Q: The target is elongation factor 1-beta from the TACK group, possibly a single domain of it: MSKVAVLLRVLPDDAETKPEELYKKIAAALPEKYQVAQYQAEPIAFGLEALRMVILMPEETEGGTEELETIIQSVQGVSQVDVLNVTRFSG

The starting antibody Fv is: VH: QVQLVQSGAEVKKPGASVKVSCKAFGYNFLYYKIHWVRQAPGQGLEWVGWIIPLNGVTRYAQKFQGRVTMTRDTSISTAYMELSRLRSDDTAVYYCARERRKRYGGLDSWGQGTMVTVSS VL: DIQMTQSPSSVSASVGDRVTIACQASQYIEYGLNWYQQRPGKAPQLLIYAADILESGVPSRFSGSGSGTDFTLTINSLQPEDFATYYCQQSFSNLLTFGGGTKLEIK

Folding the sequences together gives this model.
Amino acid sequence: MSKVAVLLRVLPDDAETKPEELYKKIAAALPEKYQVAQYQAEPIAFGLEALRMVILMPEETEGGTEELETIIQSVQGVSQVDVLNVTRFSG
Amino acid sequence: QVQLVQSGAEVKKPGASVKVSCKAFGYNFLYYKIHWVRQAPGQGLEWVGWIIPLNGVTRYAQKFQGRVTMTRDTSISTAYMELSRLRSDDTAVYYCARERRKRYGGLDSWGQGTMVTVSS
Amino acid sequence: DIQMTQSPSSVSASVGDRVTIACQASQYIEYGLNWYQQRPGKAPQLLIYAADILESGVPSRFSGSGSGTDFTLTINSLQPEDFATYYCQQSFSNLLTFGGGTKLEIK
Repeated sequence: MSKVAVLLRVLPDDAETKPEELYKKIAAALPEKYQVAQYQAEPIAFGLEALRMVILMPEETEGGTEELETIIQSVQGVSQVDVLNVTRFSG
Repeated sequence: QVQLVQSGAEVKKPGASVKVSCKAFGYNFLYYKIHWVRQAPGQGLEWVGWIIPLNGVTRYAQKFQGRVTMTRDTSISTAYMELSRLRSDDTAVYYCARERRKRYGGLDSWGQGTMVTVSS
Repeated sequence: DIQMTQSPSSVSASVGDRVTIACQASQYIEYGLNWYQQRPGKAPQLLIYAADILESGVPSRFSGSGSGTDFTLTINSLQPEDFATYYCQQSFSNLLTFGGGTKLEIK
């Protein structure tokens, strides 16, 4: 099954929410077809950090990344979800 | 074409509840937040809360916590806002609005508004 | 909550004038600021999102600028149809807030 890698930037709604904590909540909310391959903190300003994530998903997912984005947007502590790039995953 | 169509005007007595509907057309209802924003006569805009139709997750402004309930029926692409224990200062036009799926994309589609009048 | 302070609360100007409306956030909001126009008796309409991006169909005489905490809406060469109330709104937080509004009256 062909997969794509989706690079996401997730902003917390509160500077007190740490990227590690946010990652764990997001990972727990994702259906099995969405697998987190990588994550890291990205400093923005004034102590605020974003969470960058690479998520693997089936290339032929209906609606592209719409469902993935919406699920992440519903997670407590998430303010913004931005899809930065979608590339084919070759293993 | 994106369109949000709201239910008609309501007149209520203090202590009652009101439920306003917002039917969405022209886009995938599941994947866009629906916000509720009210405006008292002669006053500014006041955000009430939002709902994500996909899974029903909500967030409410602190002022309304405990009195407002937002729900949706995905089978008819309709969002609802119910406000309980009404007071005269809840008299306002209540708007539903869709949030664009772009980062900081704003409320790009608005319903026509529903006047709710609370009087004894 | 993030408070949005909008100034002035009202302004009178003539057709052809340049009008500037200010909006200040109580904390850093990056570029998560939107501007709306509301004509009397109508629902608000999005004018500008992400601080400086014009919504489709909005005349080029409208522009937005700023980031962080200080933002500006500018109307160059004011037209009769610009008579309305203008609101800023932050969407940096999941808890959205609006400015108090600026009523633009044309002399």

Where do they meet?

A: The heavy chain covers a target helix from Glu66 to Ser74. Both CDR3 loops meet the strand around Gln80, and the light chain extends toward Asp13 and Phe46. Binder residues carry H: or L:, target residues have no prefix, and numbering is sequential along each chain. All structures and binding effects are computed, not measured, and may be mistaken.

Q: What does H:R101K do in CDR-H3?

A: It is predicted to be beneficial and becomes the baseline for further swaps. Arginine forms a salt bridge with Glu69 and a hydrogen bond to Thr70. Lysine gives up the bridge but bonds to both Thr70 and Gln73, suggesting that its shorter reach suits these polar helix residues.

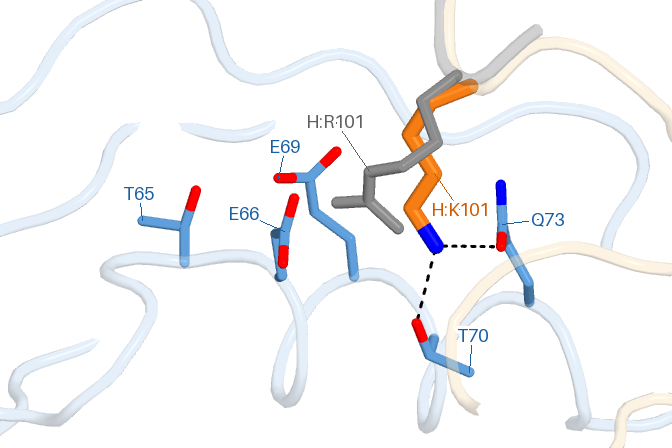
H:R101K is shown with the old side chain in gray, the new in orange, and target residues including Glu69, Thr70 and Gln73 in blue. In every panel, a dashed line is a polar contact in that particular model; only those that persist from model to model count as bonds in the text.

Q: And H:L54N in CDR-H2?

A: It comes out far behind in the prediction. Leucine rests against Thr70, and a polar amide may be a poor substitute there. The variant has no reliably modelled placement, however, so its contacts are unknown.

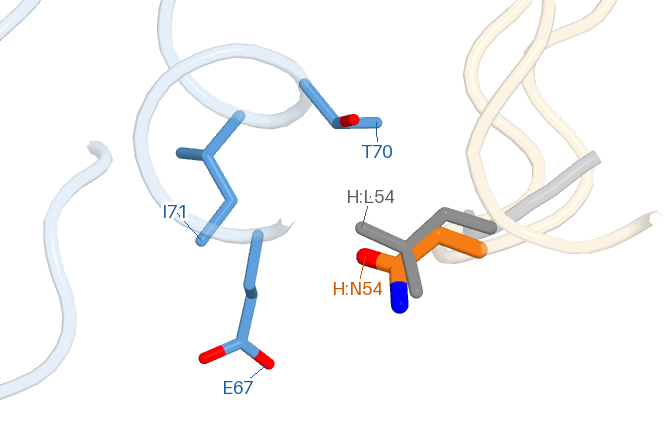
H:L54N is shown with target Glu67, Thr70 and Ile71.

Q: How does L:S93R fare in CDR-L3?

A: It outperforms the baseline in silico and is kept. Serine only grazes Asp13 and Ser79, whereas arginine lies along Asp13 and Asp14 and hydrogen-bonds to the Asp13 backbone. Neighboring L:Asn94 also engages Asp13 more closely. A long, positive side chain plausibly complements this acidic loop.

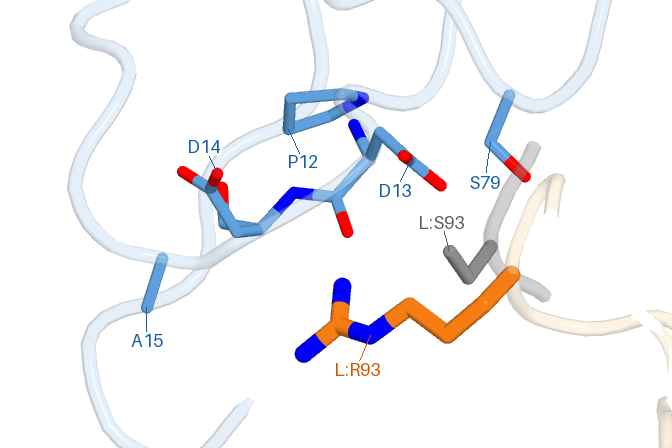
L:S93R appears beside target Asp13, Asp14 and Ser79.

Q: What about H:Y31T in CDR-H1?

A: This swap is computed to be unfavorable. Tyrosine spans Glu66, Glu67 and Thr70, while threonine reaches only Glu66, with which it hydrogen-bonds. H:Lys101 gains a salt bridge to Glu66 but loses its Thr70 bond. The new polar contacts apparently cannot replace the ring's broad coverage.

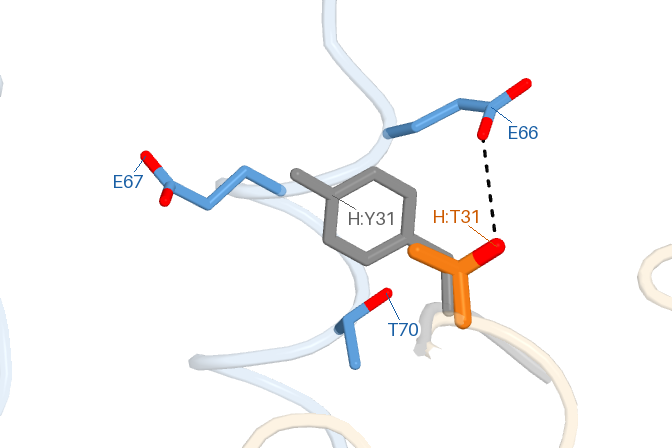
H:Y31T is drawn with target Glu66, Glu67 and Thr70.

Q: What happens with L:N94K in CDR-L3?

A: It underperforms in silico. Lysine preserves asparagine's contacts with Asp13 and the Val78 backbone, and adds a hydrogen bond to the Val75 backbone. These contacts do not explain the setback.

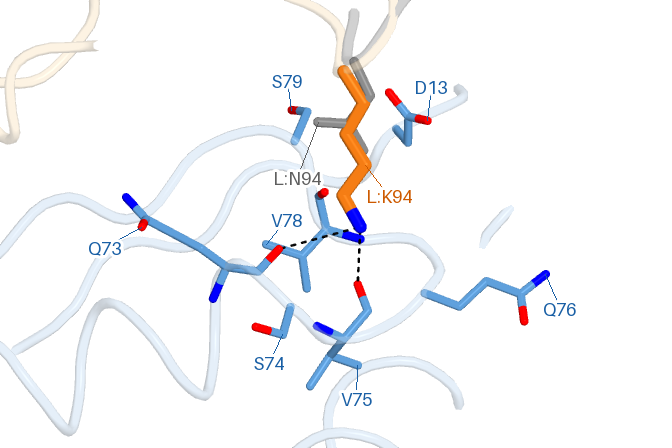
L:N94K is shown near target Asp13, Val75 and Val78.

Q: And H:R103G in CDR-H3?

A: It comes out ahead in the prediction and joins the baseline. Arginine forms a salt bridge with Asp82 but sits near the positive Arg9. Glycine bonds to Asp82 through its backbone instead, and the light chain picks up contact with Ile44 and Ser79. Relief from charge repulsion may outweigh the lost bridge.

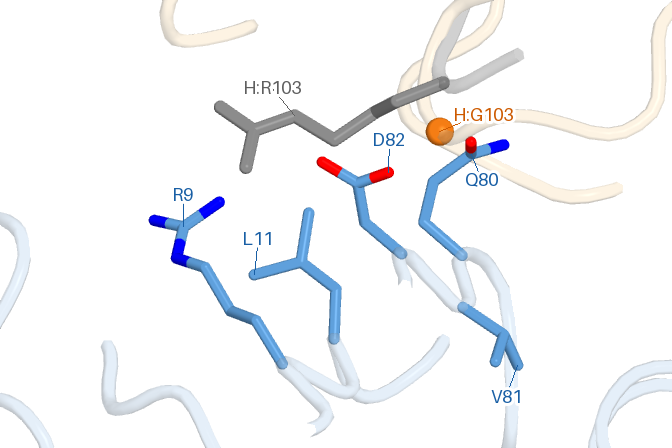
H:R103G appears with target Arg9, Leu11 and Asp82.

Q: What does H:I52N do in CDR-H2?

A: It is predicted to be strongly deleterious. Isoleucine sits against Gln73 and Ser74. Asparagine hydrogen-bonds to Ser74 and the Thr70 backbone, but H:Tyr31 and H:Tyr32 lose their bonds to the helix. The nonpolar side chain may help seat the neighboring loop.

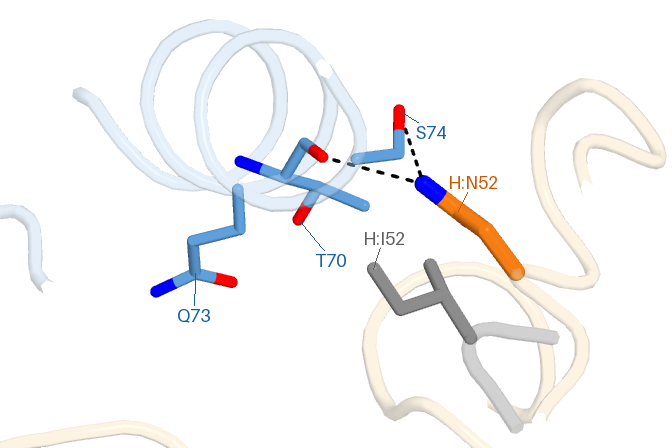
H:I52N is drawn beside target Thr70, Gln73 and Ser74.

Q: How does H:K101L compare?

A: It underperforms by a wide margin in silico. Like lysine in the current baseline, leucine touches Glu66 and Glu69, but it cannot hydrogen-bond to Thr70 or Gln73. Lysine's amino group seems important, particularly as neither leucine nor the original arginine makes the Gln73 bond.

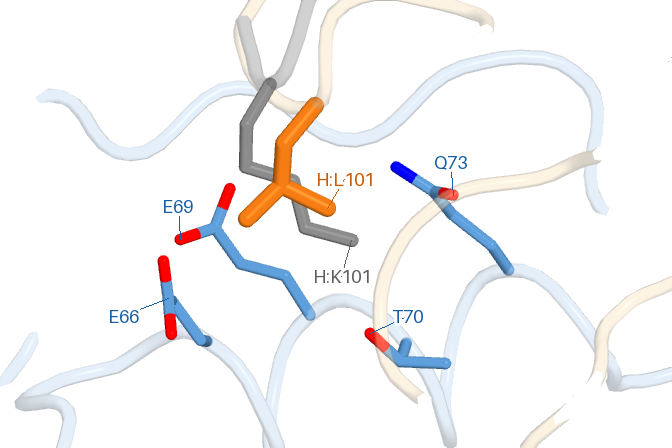
H:K101L is shown with target Glu66, Glu69, Thr70 and Gln73.

Q: What about H:R59Y in CDR-H2?

A: It is predicted to be neutral, so arginine stays. A salt bridge to Asp13 becomes a hydrogen bond, and H:Val57 loses touch with Ser74. An uncharged donor appears to serve about as well here.

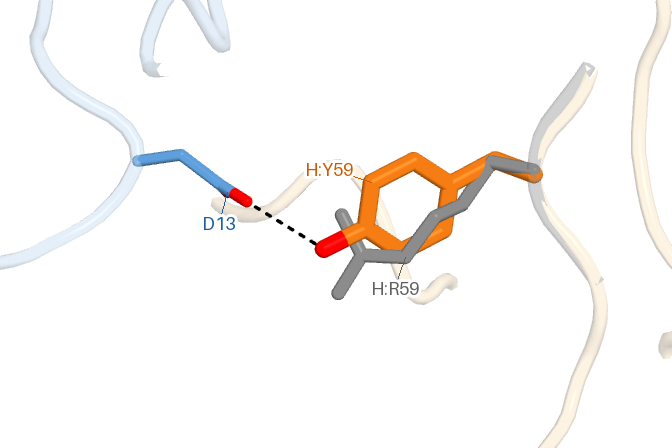
H:R59Y appears next to target Asp13.

Q: And H:Y104P in CDR-H3?

A: This variant comes out behind in the prediction. Tyrosine lies against Leu11 and Gln80, bonding to the latter through its backbone. Proline hardly reaches the target, and the bond from H:Gly103 to Asp82 disappears. Proline lacks both an aromatic ring and a backbone NH, and either could matter.

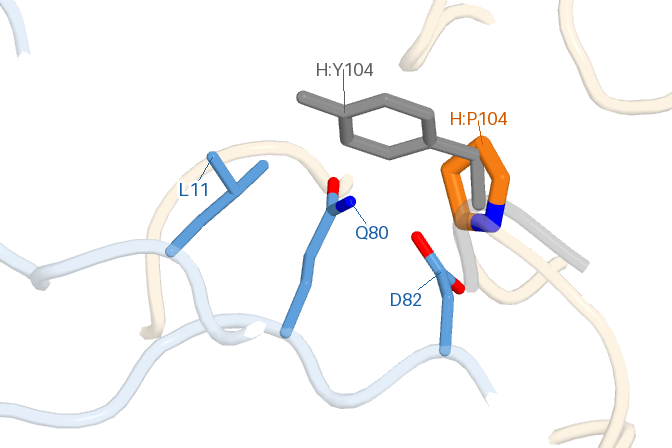
H:Y104P is drawn with target Leu11, Gln80 and Asp82.

Q: What follows from H:E99V in the same loop?

A: It is computed to be unfavorable. Glutamate merely brushes Gln73, and valine makes no lasting target contact. Yet H:Tyr32 and H:Lys101 lose packing against the helix, so the glutamate may help position them.

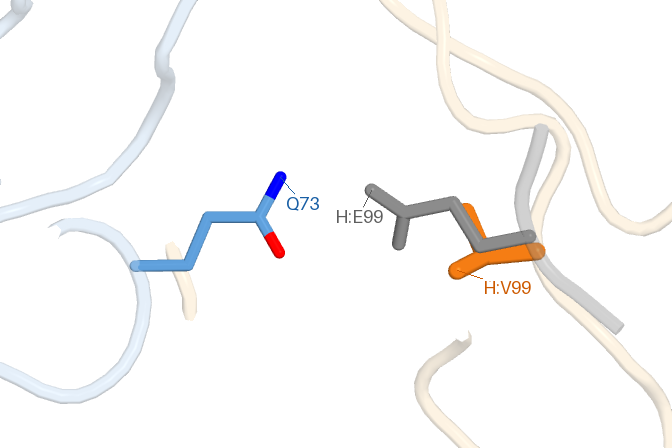
H:E99V is shown with target Gln73.

Q: How does L:F92P fare in CDR-L3?

A: The prediction puts it far behind. The backbone bond to Ser79 survives, but phenylalanine's contact with Leu11 and Leu48 is gone, and CDR-H1 loses bonds to the helix. Covering those hydrophobic leucines probably helps anchor the whole Fv.

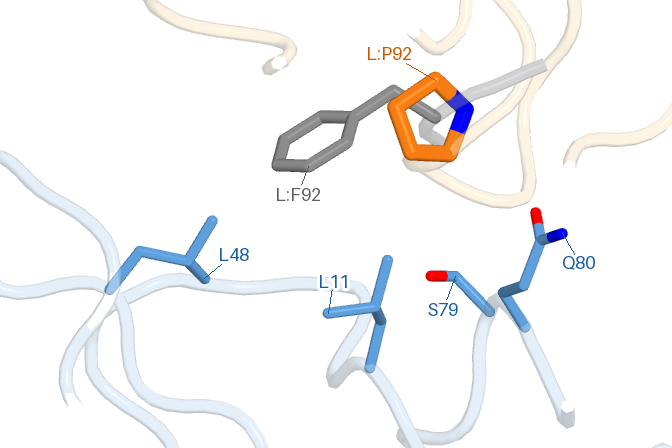
L:F92P appears with target Leu11, Leu48 and Ser79.

Q: And L:Y28F in CDR-L1?

A: It comes out level in the prediction and is not adopted. Either ring lies against Ile44, Ala45 and Phe46, suggesting that the hydroxyl adds little on this nonpolar patch.

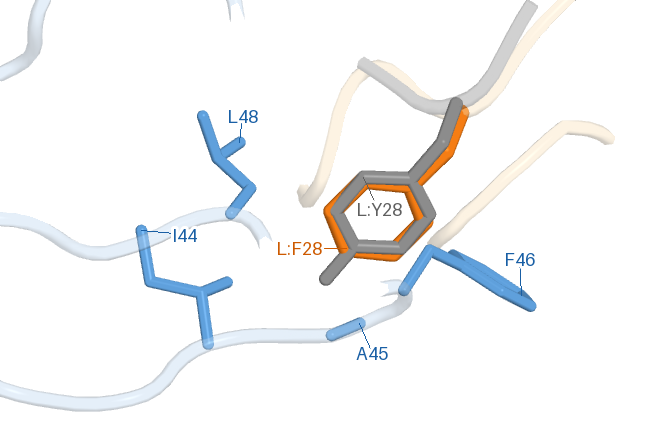
L:Y28F is drawn beside target Ile44, Ala45 and Phe46.

Q: What does H:V57N do in CDR-H2?

A: It is predicted to be deleterious. Valine's packing against Ser74 gives way to a hydrogen bond with that residue's backbone, while L:Asn94 loses a bond to Asp13. The new bond may not repay the cost of stripping water from an amide.

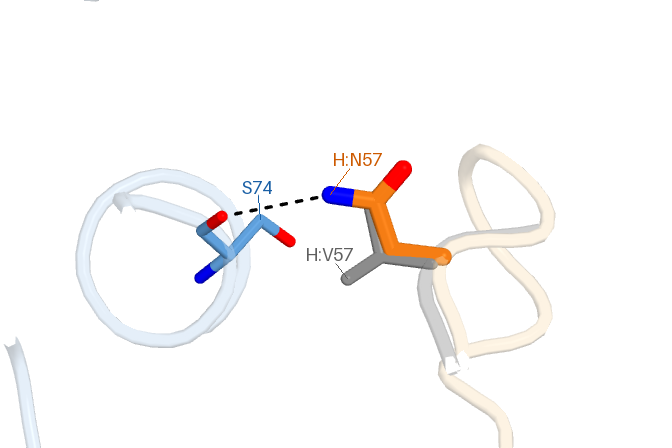
H:V57N is shown next to target Ser74.

Q: What about H:L54I?

A: It is computed to be highly unfavorable. Isoleucine touches Thr70 as leucine does, but H:Tyr32 loses packing with Glu66 and H:Gly103 its bond to Asp82. With asparagine also far behind, the position seems to need leucine's particular shape, beyond simple hydrophobicity.

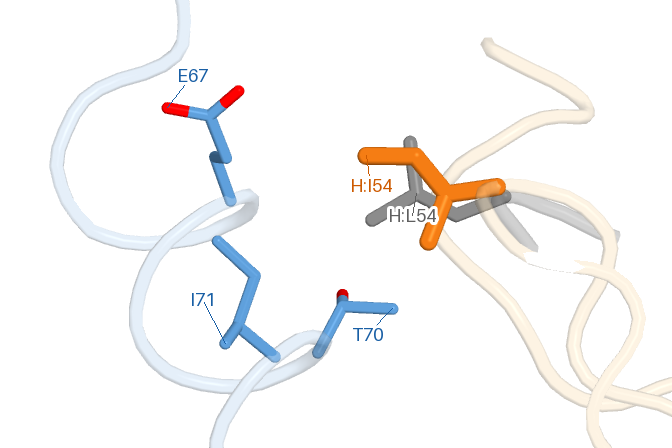
H:L54I appears with target Glu67, Thr70 and Ile71.

Q: How does H:I52Q compare?

A: It falls far behind in the prediction. Glutamine contacts Thr70 and Ser74 in place of isoleucine's Gln73 and Ser74. The same CDR-H1 bonds vanish as with asparagine, strengthening the inference that a polar amide here unsettles the fit along the helix.

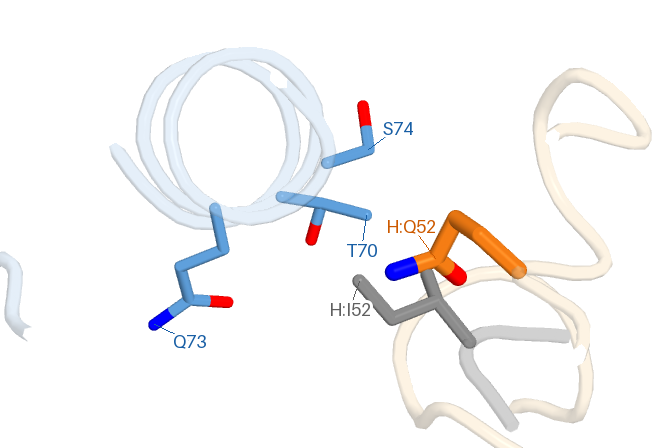
H:I52Q is drawn with target Thr70, Gln73 and Ser74.

Q: And H:K102Y in CDR-H3?

A: The variant underperforms in silico. Lysine only skims Val81 and Asp82. Tyrosine settles against Glu69, while H:Tyr32 and H:Lys101 lose packing with Glu66, so the ring may displace useful neighbors.

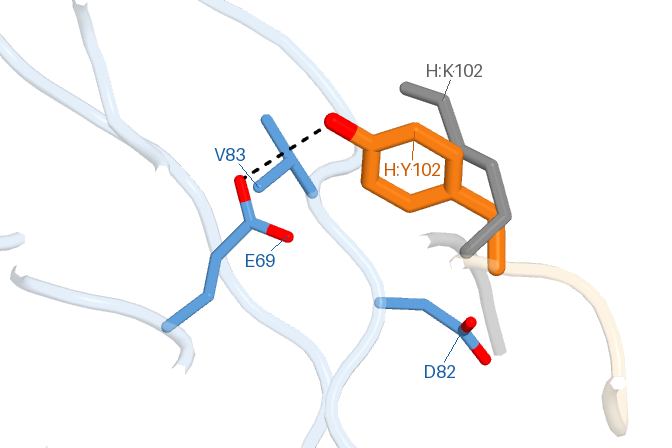
H:K102Y is shown near target Glu69 and Asp82.

Q: What happens with H:Y104F?

A: It is predicted to be neutral, and tyrosine remains. Phenylalanine retains the packing with Leu11 and Gln80 and the backbone bond to Gln80. Together with the proline result, this suggests that the ring or backbone matters more than the hydroxyl.

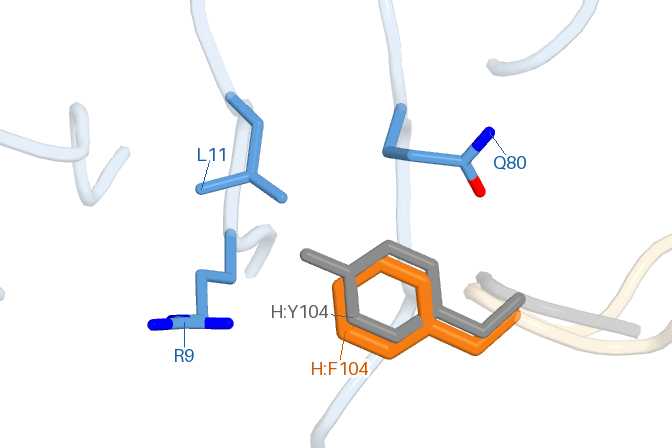
H:Y104F appears with target Arg9, Leu11 and Gln80.

Q: Which design is best overall?

A: H:R101K + H:R103G + L:S93R comes out far ahead of the start in the prediction, with a confidently modelled interface. Its sequence is: VH: QVQLVQSGAEVKKPGASVKVSCKAFGYNFLYYKIHWVRQAPGQGLEWVGWIIPLNGVTRYAQKFQGRVTMTRDTSISTAYMELSRLRSDDTAVYYCARERKKGYGGLDSWGQGTMVTVSS VL: DIQMTQSPSSVSASVGDRVTIACQASQYIEYGLNWYQQRPGKAPQLLIYAADILESGVPSRFSGSGSGTDFTLTINSLQPEDFATYYCQQSFRNLLTFGGGTKLEIK

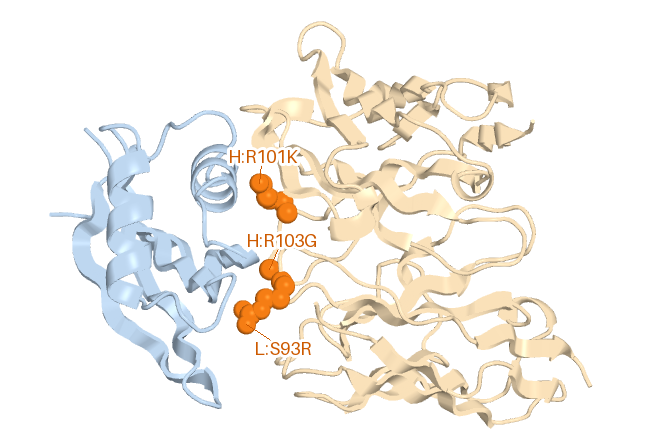
The final complex shows the target in pale blue, the binder in pale orange, and the changed side chains as orange spheres.

Q: What does this target want from a binder?

A: Along the helix, the predictions favor a broad ring at H:31, nonpolar H:Ile52 and H:Val57, leucine specifically at H:54, and H:Lys101 bonding to Thr70 and Gln73. Over the strands and nearby hydrophobic residues, they favor aromatics at H:104, L:92 and L:28, with the hydroxyl optional at H:104 and L:28. Glycine suits H:103, near Arg9. The acidic Asp13 loop is best matched by L:Arg93, L:Asn94 and a hydrogen-bond donor at H:59.

The predictions discourage arginine beside Arg9, prolines replacing the CDR3 aromatics, and amides replacing the nonpolar CDR-H2 residues, even when new hydrogen bonds form. They also favor keeping H:Glu99 and H:Lys102, which scarcely meet the target but may support the residues that do.